# Mutating a minibinder against DinB

The target is the damage-inducible protein DinB from Chloroflexota, or possibly one domain of it: MERMINRDGLMALYSYNAYANGLLLDTVEKLTEEQFSRRCSPSHGSVRSLLLHMLECEAFFLAQCQGQRFELEVASLPALADIRRQWRQLAEEQQGWITSLTHAGLTRQVRLELRGQELVFAVWELLLQAVVHSVHHRGELSVVCTGLGYPLPTMDIILHFIKQRGQSWPFD

The starting minibinder has 79 residues: GSIRFTLENFFYSQMRGQLRMEARARLARSDSPADAEEAEAIEDELDELQERISRGDISNEEADAELARLRARVRRIAQ

Computed backbone of the complex, before any changes:
Amino acid sequence: MERMINRDGLMALYSYNAYANGLLLDTVEKLTEEQFSRRCSPSHGSVRSLLLHMLECEAFFLAQCQGQRFELEVASLPALADIRRQWRQLAEEQQGWITSLTHAGLTRQVRLELRGQELVFAVWELLLQAVVHSVHHRGELSVVCTGLGYPLPTMDIILHFIKQRGQSWPFD
Amino acid sequence: GSIRFTLENFFYSQMRGQLRMEARARLARSDSPADAEEAEAIEDELDELQERISRGDISNEEADAELARLRARVRRIAQ
Repeated sequence: MERMINRDGLMALYSYNAYANGLLLDTVEKLTEEQFSRRCSPSHGSVRSLLLHMLECEAFFLAQCQGQRFELEVASLPALADIRRQWRQLAEEQQGWITSLTHAGLTRQVRLELRGQELVFAVWELLLQAVVHSVHHRGELSVVCTGLGYPLPTMDIILHFIKQRGQSWPFD
Repeated sequence: GSIRFTLENFFYSQMRGQLRMEARARLARSDSPADAEEAEAIEDELDELQERISRGDISNEEADAELARLRARVRRIAQ
């Protein structure tokens, strides 16, 4: 029995991803430039570098799913406003494209090259990789931002679902 | 400048992250000023390697050699 994530499941994950990245970026805006550039990210050096990495990965995996050559035009040390602008645009493209996918589109095979070896993934697997990867790094950023004095807000996906339905939720 | 990002770049970011985390963990167990200087130099070189990989200014063979050299240096901290 083959297991996969269907289009509606991926839409829920990508809607959440945009919501959680927004909360992250709102917190990061509170950092000084020195804090934004400080060597406090174990995986990527700084908050700036880690955000750029997350953006690059999300853009890269979408481009591979679409059969497009990937290029991202940013400075080597982008300002937060540039990162936020490009990520907002990417989130709109991600969600718009996923909305158009059929089952056949989700199960289509994508061929990637690594060191001369061909690797094959389904579209849905690459789409899943991108958002799970961003969850991973938001966890790192939660610890990093707390250490800088600015803890991230609660980012549980069920809070996102409540807010999407939130017209009936009494705490809002 | 444009940023090139490939599947190799994705895996290189993981490898750099493991080295950075190990260097920091080893430094936490050291009271040597020389180890602190070395850890800082390693971080500088990891940042430089990241930029070269992102710009496509380095081959996979060269990146592998750089990472191997940096790994050996990390292993000497607080040994």

The site on the target combines helix residues (including C57, F60, F61 and H133), strand residues (E71–E73 and L112–L114) and loops (R39–G45, R69, F70, V74 and R115). The binder meets it with a short N-terminal strand and three helices.

All structures and effects on binding here come from a prediction model, and none is measured. Each mutant is built on and compared with the template, meaning the best design so far.

## 1. S2→K

What does S2→K do in the binder's strand?

Prediction: The modelled interaction is essentially unchanged. S2 only grazes target L72 and E73, whereas the longer, positive lysine forms a salt bridge with target E71 and lies against E73. Binder G1 also gains a backbone hydrogen bond with target V74. The contacts do not explain why these additions bring no gain. The template stays.

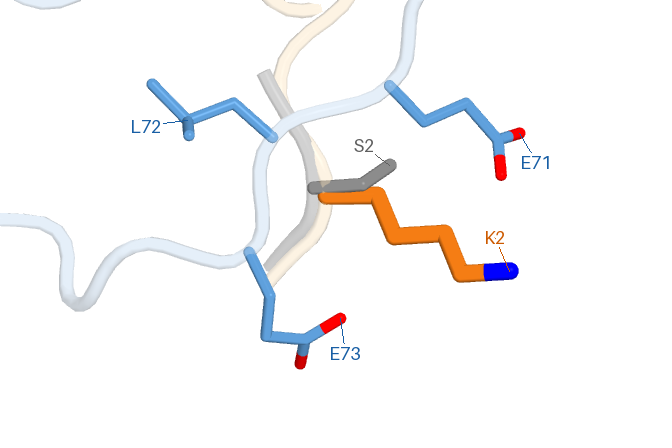
S2→K beside target E71, L72 and E73, with the old side chain gray, the new one orange and target residues blue, as in all close-ups. These views use one predicted model apiece and draw its polar contacts as dashes; the description keeps to bonds found in a majority of the models.

## 2. S2→K/F5→Y

What if S2→K is paired with F5→Y, in the loop after the binder's strand?

Prediction: The pair is favored by the calculation and becomes the template. K2 rests against target E71 and E73. F5 touches target E56, C57, F60 and F70, while Y5 trades the first two for L72 and makes a backbone hydrogen bond with F70. Binder G1 again bonds to target V74, and binder R4 now lies against target R69.

Since S2→K alone is neutral, F5→Y probably matters, perhaps together with the lysine. The new bond to F70 uses the backbone, so the benefit may lie in how the segment sits more than in the hydroxyl.

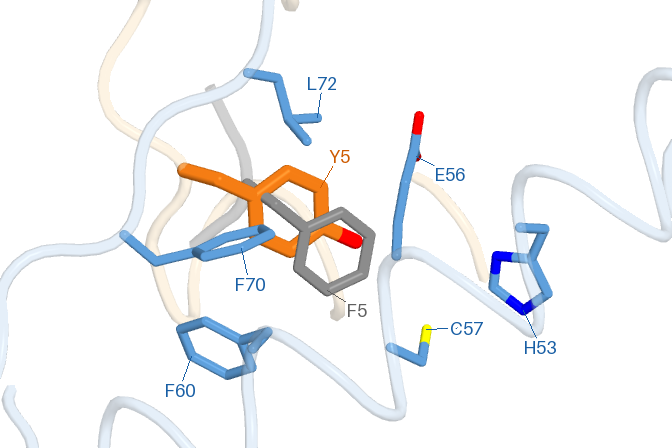
F5→Y among target H53, E56, C57, F60, F70 and L72.

## 3. I3→V

How does the binder's strand respond to I3→V?

Prediction: Predicted affinity stays about level. Both residues hydrogen-bond to target L72 through the backbone and touch target V74. Both are also β-branched and suit a strand, so isoleucine's extra carbon appears dispensable. The template keeps I3 for now.

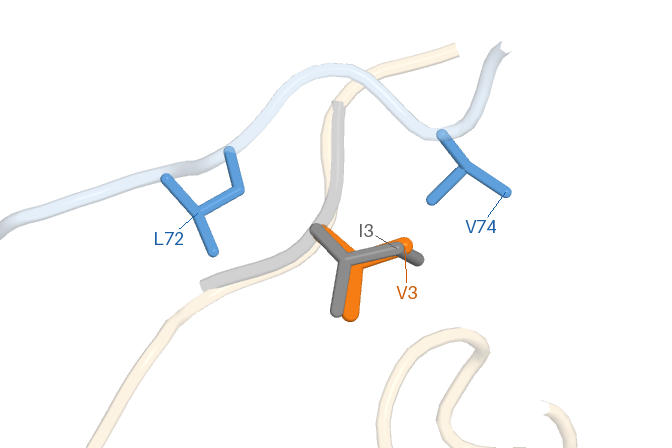
I3→V next to target L72 and V74.

## 4. E8→Q

What follows from E8→Q in the binder's first helix?

Prediction: The calculation has no real preference, and E8 stays. Glutamate lies against target L114 and R115, forms a salt bridge with R115 and hydrogen-bonds to its backbone. Neutral glutamine keeps only that hydrogen bond, which suggests the charge contributes little here.

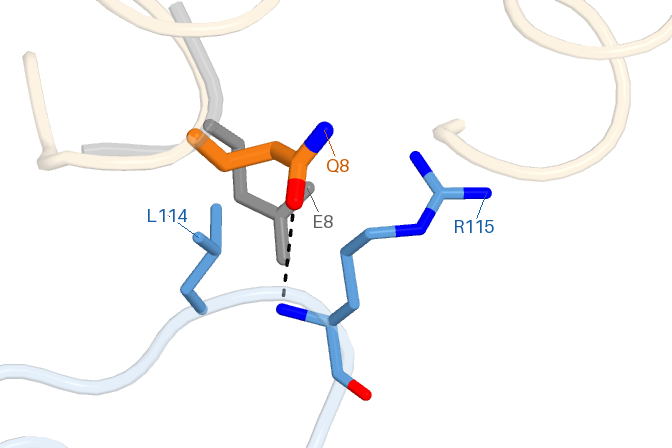
E8→Q beside target L114 and R115.

## 5. R4→E

How does R4→E, a charge reversal in the binder's strand, fare?

Prediction: The modelled interaction gets stronger, and E4 joins the template. R4 holds a positive charge close to the equally positive target R69. Glutamate keeps the contact and makes it a salt bridge, while binder K2 gains contact with target L72. Replacing repulsion with attraction is the likely reason for the gain.

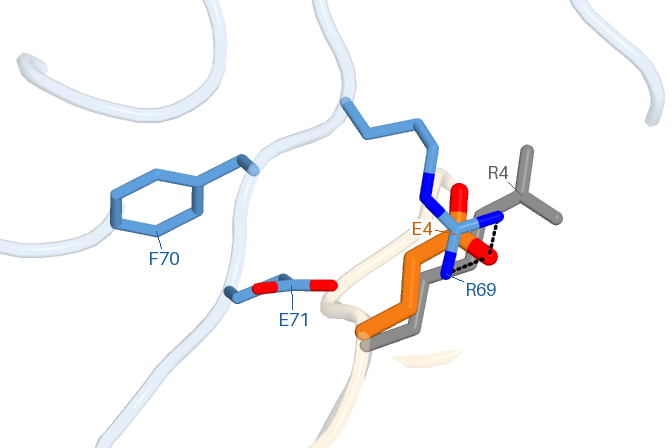
R4→E near target R69, F70 and E71.

## 6. F11→N/R24→S

What happens with F11→N/R24→S, both in the binder's first helix?

Prediction: The mutant performs about as well as the template in silico and is not kept. F11 covers target L114 and R115, while asparagine reaches only L114. R24 touches target P42 and hydrogen-bonds to the backbone of S41, but the short serine makes no lasting contact. At target R39, binder E43 loses a salt bridge and binder R20 loses an unfavorable charge pairing. These may offset each other, and neither F11 nor R24 seems essential.

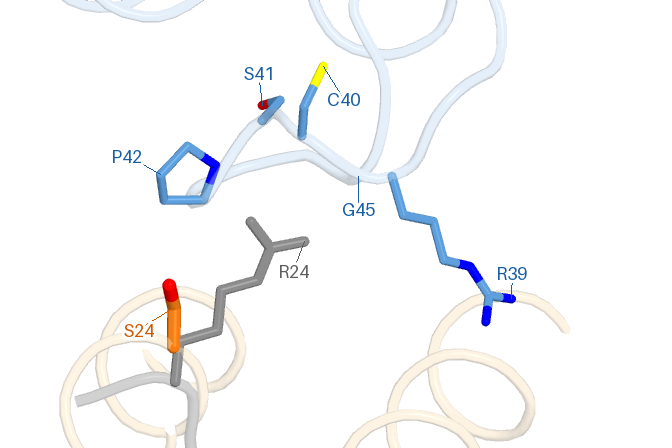
R24→S by target R39, C40, S41, P42 and G45.

## 7. K2→F/Y5→F

What comes of K2→F/Y5→F, placing a phenylalanine in both the binder's strand and the following loop?

Prediction: This mutant comes out behind in the prediction and is dropped. F2 touches target E71, L72 and E73, as K2 does. F5 keeps the tyrosine's contacts, including the backbone bond with target F70. Farther away, binder Y12 loses its hydrogen bond to target R115. A hydrophobic ring plausibly suits two glutamates less well than lysine does, but the mutations are not tested separately.

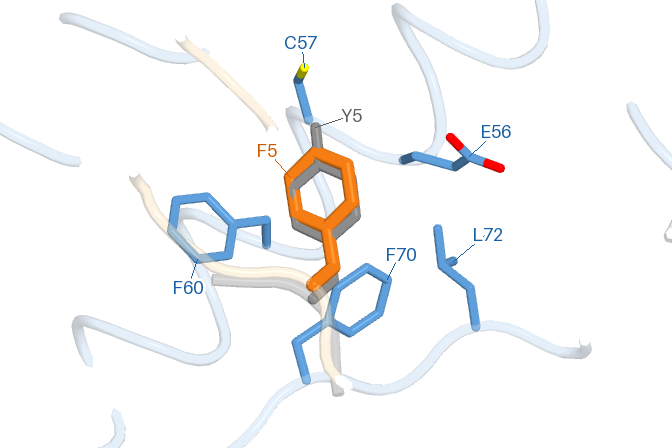
Y5→F among target E56, C57, F60, F70 and L72.

## 8. Y5→Q/D64→Y

What is the effect of Y5→Q/D64→Y, in the binder's first loop and third helix?

Prediction: Predicted affinity is much lower, so the template stands. Q5 still touches target F60 and F70 and hydrogen-bonds to E56, but gives up L72 and the backbone bond with F70. Y64 lies against target R115 without aspartate's salt bridge, and binder E8 loses its bridge to R115 too. Either mutation could be responsible: a flexible amide is a poor substitute for a ring among hydrophobic residues, and R115 is deprived of charge partners.

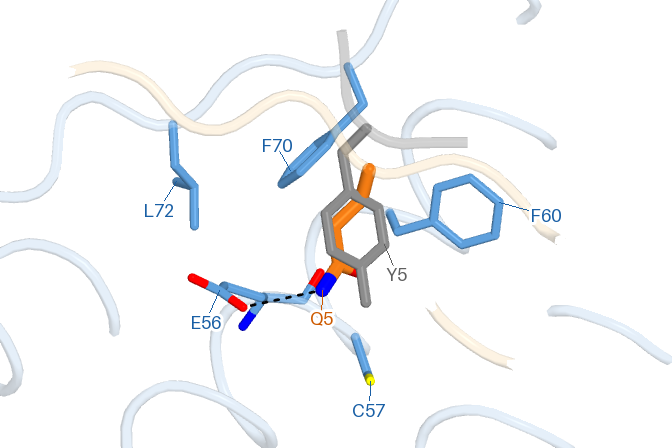
Y5→Q among target E56, C57, F60, F70 and L72.

## 9. Y5→F/E8→H

How does Y5→F/E8→H do, at the approach to the binder's first helix and just inside it?

Prediction: It roughly ties with the template, which is retained. F5 again reproduces the contacts of Y5. H8 lacks the salt bridge with target R115, but keeps the hydrogen bond to its backbone and touches E113, L114 and R115. Binder Y12 loses its hydrogen bond to target R115, and binder S13 loses those to target H44 and H53. Unless H8 is compensating, the tyrosine hydroxyl matters little, which casts suspicion on K2→F in mutant 7.

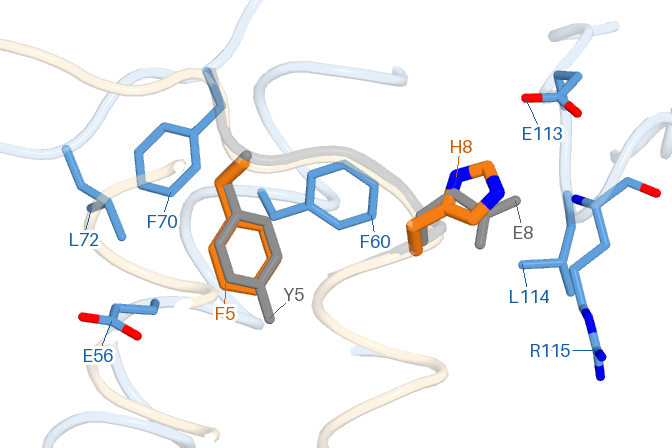
Y5→F/E8→H with target E56, F60, F70, L72, E113, L114 and R115.

## 10. Y5→H/E43→D/R55→Y

What results from Y5→H/E43→D/R55→Y, which alters the binder's first loop and second helix?

Prediction: The calculation strongly disfavors it, and none of these mutations is kept. H5 touches target E56, F60 and F70, but loses L72 and the backbone bond with F70. The shorter D43 still meets target R39, though without a salt bridge. R55 rests on target V74, whereas Y55 merely brushes target S76. The blame cannot be divided, but the losses at position 5 echo those of glutamine.

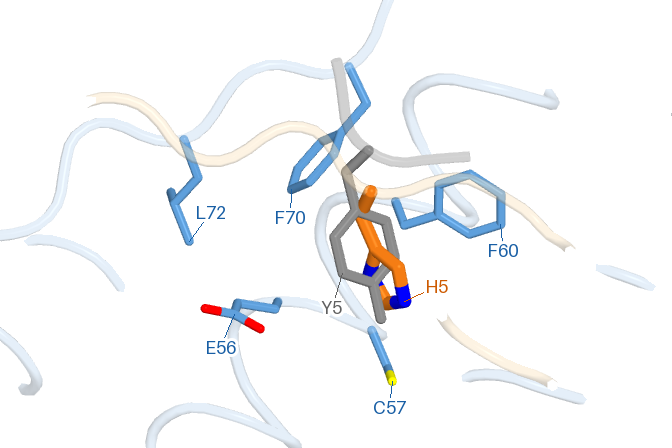
Y5→H among target E56, C57, F60, F70 and L72.

## 11. F10→S/F11→D/M21→I

How does the binder's first helix take F10→S/F11→D/M21→I?

Prediction: The mutant underperforms badly in silico and is discarded. In the template, F10 sits against target C57, F61 and H133, F11 against target L114 and R115, and M21 against target P42 and S43. The mutant cannot be placed reliably on the target, so its contacts are unknown. Exchanging two large rings for small polar groups probably removes too much hydrophobic surface. Position 11 tolerates asparagine in mutant 6, making F10→S a suspect, but the aspartate or isoleucine could also contribute.

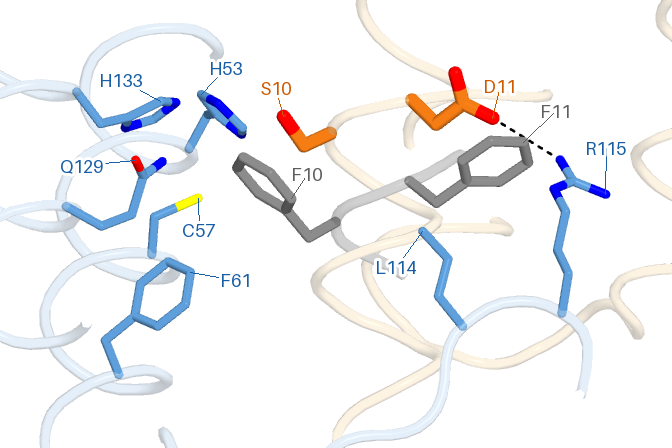
F10→S/F11→D with target H53, C57, F61, L114, R115, Q129 and H133.

## 12. I3→A/Y5→H

What does I3→A/Y5→H do to the binder's strand and loop?

Prediction: The modelled interaction gets far weaker, leaving the template in place. A3 loses the backbone bond with target L72 and the contact with V74, and only skims E71 and L72. H5 stays against target F60, F70 and L72, but lacks the backbone bond with F70. Together the mutations seem to loosen the pairing of binder and target backbones. Alanine favors strands less than isoleucine or valine, and histidine is smaller and more polar than tyrosine.

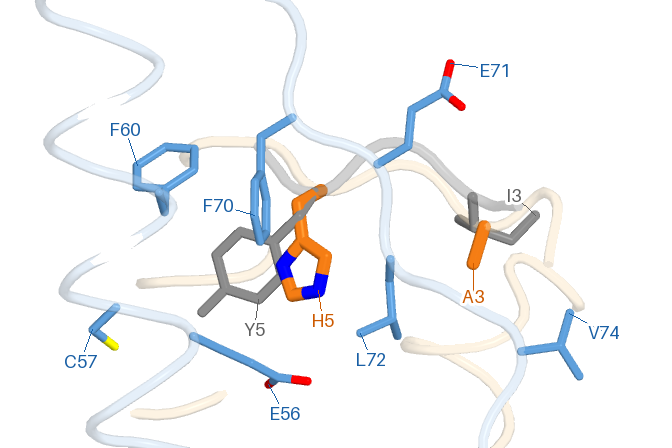
I3→A/Y5→H with target E56, C57, F60, F70, E71, L72 and V74.

## 13. G17→A

What does G17→A change, midway along the binder's first helix?

Prediction: Predicted affinity is higher, and A17 enters the template. Glycine hardly reaches target P42 and S43. Alanine's methyl group settles against S43, and binder R20 gains contact with that serine as well. The methyl probably fills a small gap, and it may also steady the helix, since alanine favors helices far more than glycine does.

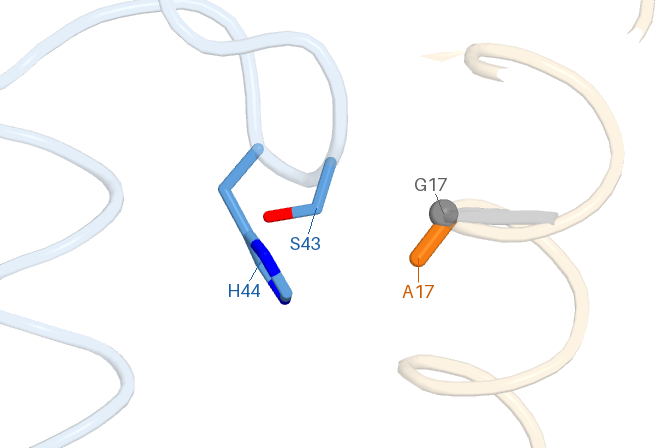
G17→A facing target S43 and H44.

## 14. I3→V/L7→F/R55→N

How does I3→V/L7→F/R55→N fare, spanning the binder's strand and first two helices?

Prediction: It comes out ahead in the prediction, and all three mutations carry forward. V3 keeps the backbone bond with target L72 and touches V74. L7 contacts target F60, L112 and L114, and the larger F7 adds F61 and F121, apparently filling this hydrophobic pocket more fully. N55 stays on target V74 and adds a hydrogen bond to the backbone of A75. I3→V is neutral on an earlier template, so F7 and N55 are the likelier contributors, though neither is isolated.

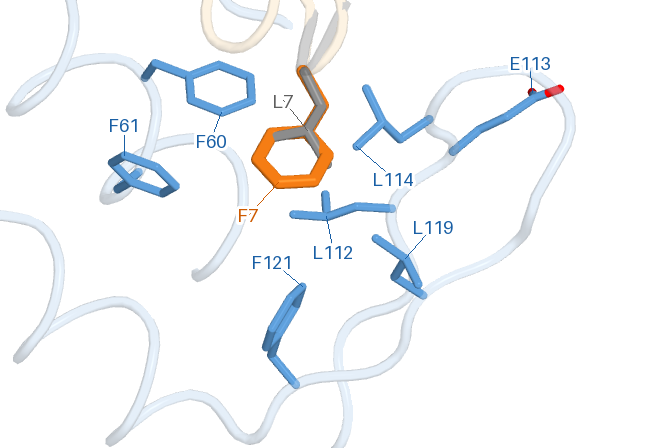
L7→F among target F60, F61, L112, E113, L114, L119 and F121.

## 15. D47→E

What about D47→E in the binder's second helix?

Prediction: The computed interaction holds roughly steady, and D47 stays. Either acid forms a salt bridge with target R39. Binder R20 is no longer close to that arginine and gains a hydrogen bond to the backbone of target S43. However, binder R24 loses its bond to target S41, and binder E43 loses its bridge to R39. These shifts may cancel out.

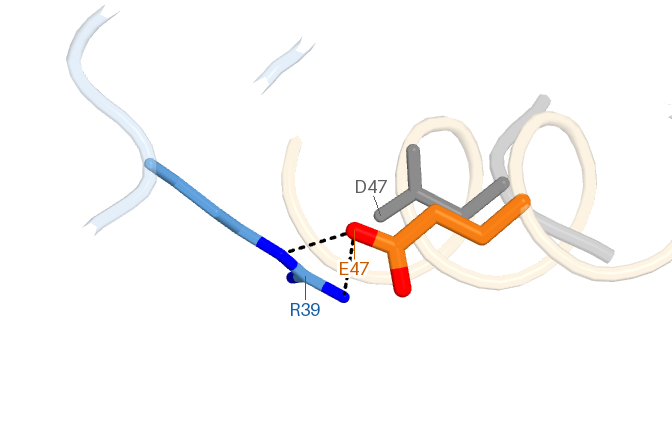
D47→E beside target R39.

## What the target wants

The best design is mutant 14, carrying S2→K/I3→V/R4→E/F5→Y/L7→F/G17→A/R55→N. The calculation places it far ahead of the start and models its interface with confidence.

Its sequence is: GKVEYTFENFFYSQMRAQLRMEARARLARSDSPADAEEAEAIEDELDELQERISNGDISNEEADAELARLRARVRRIAQ

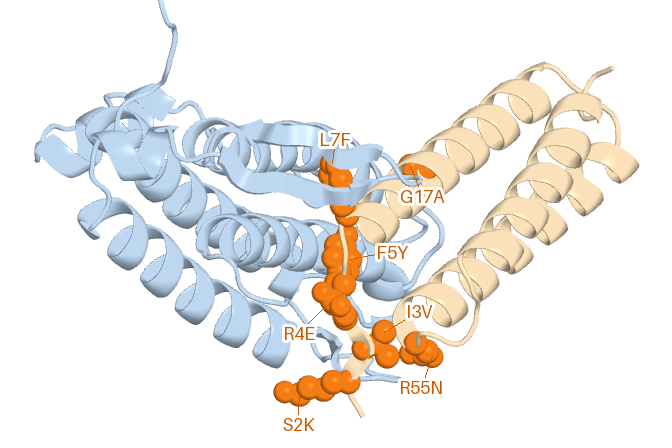
The final complex, with the target pale blue, the binder pale orange and side chains that differ from the start as orange spheres.

The predictions favor a binder whose N-terminal backbone pairs with target F70, L72 and V74. Along this stretch they favor lysine at binder position 2 beside target E71 and E73, valine or isoleucine at 3, glutamate at 4 facing target R69, and tyrosine or perhaps phenylalanine at 5.

In the first helix, the favored design has phenylalanines at 7 and 10 against the hydrophobic surface around target F61, and alanine at 17 against target S43. Positions 8, 11 and 24 appear more forgiving. From the other helices, it presents acids at 43, 44 and 47 to target R39, an acid at 64 to target R115, and asparagine at 55 to the backbone of target A75.

The predictions argue against a positive charge at binder position 4 and glycine at 17. With less certainty, because these changes come only in combinations, they also argue against phenylalanine at 2, alanine at 3, glutamine or histidine at 5, and replacing the rings at both 10 and 11 with small polar side chains.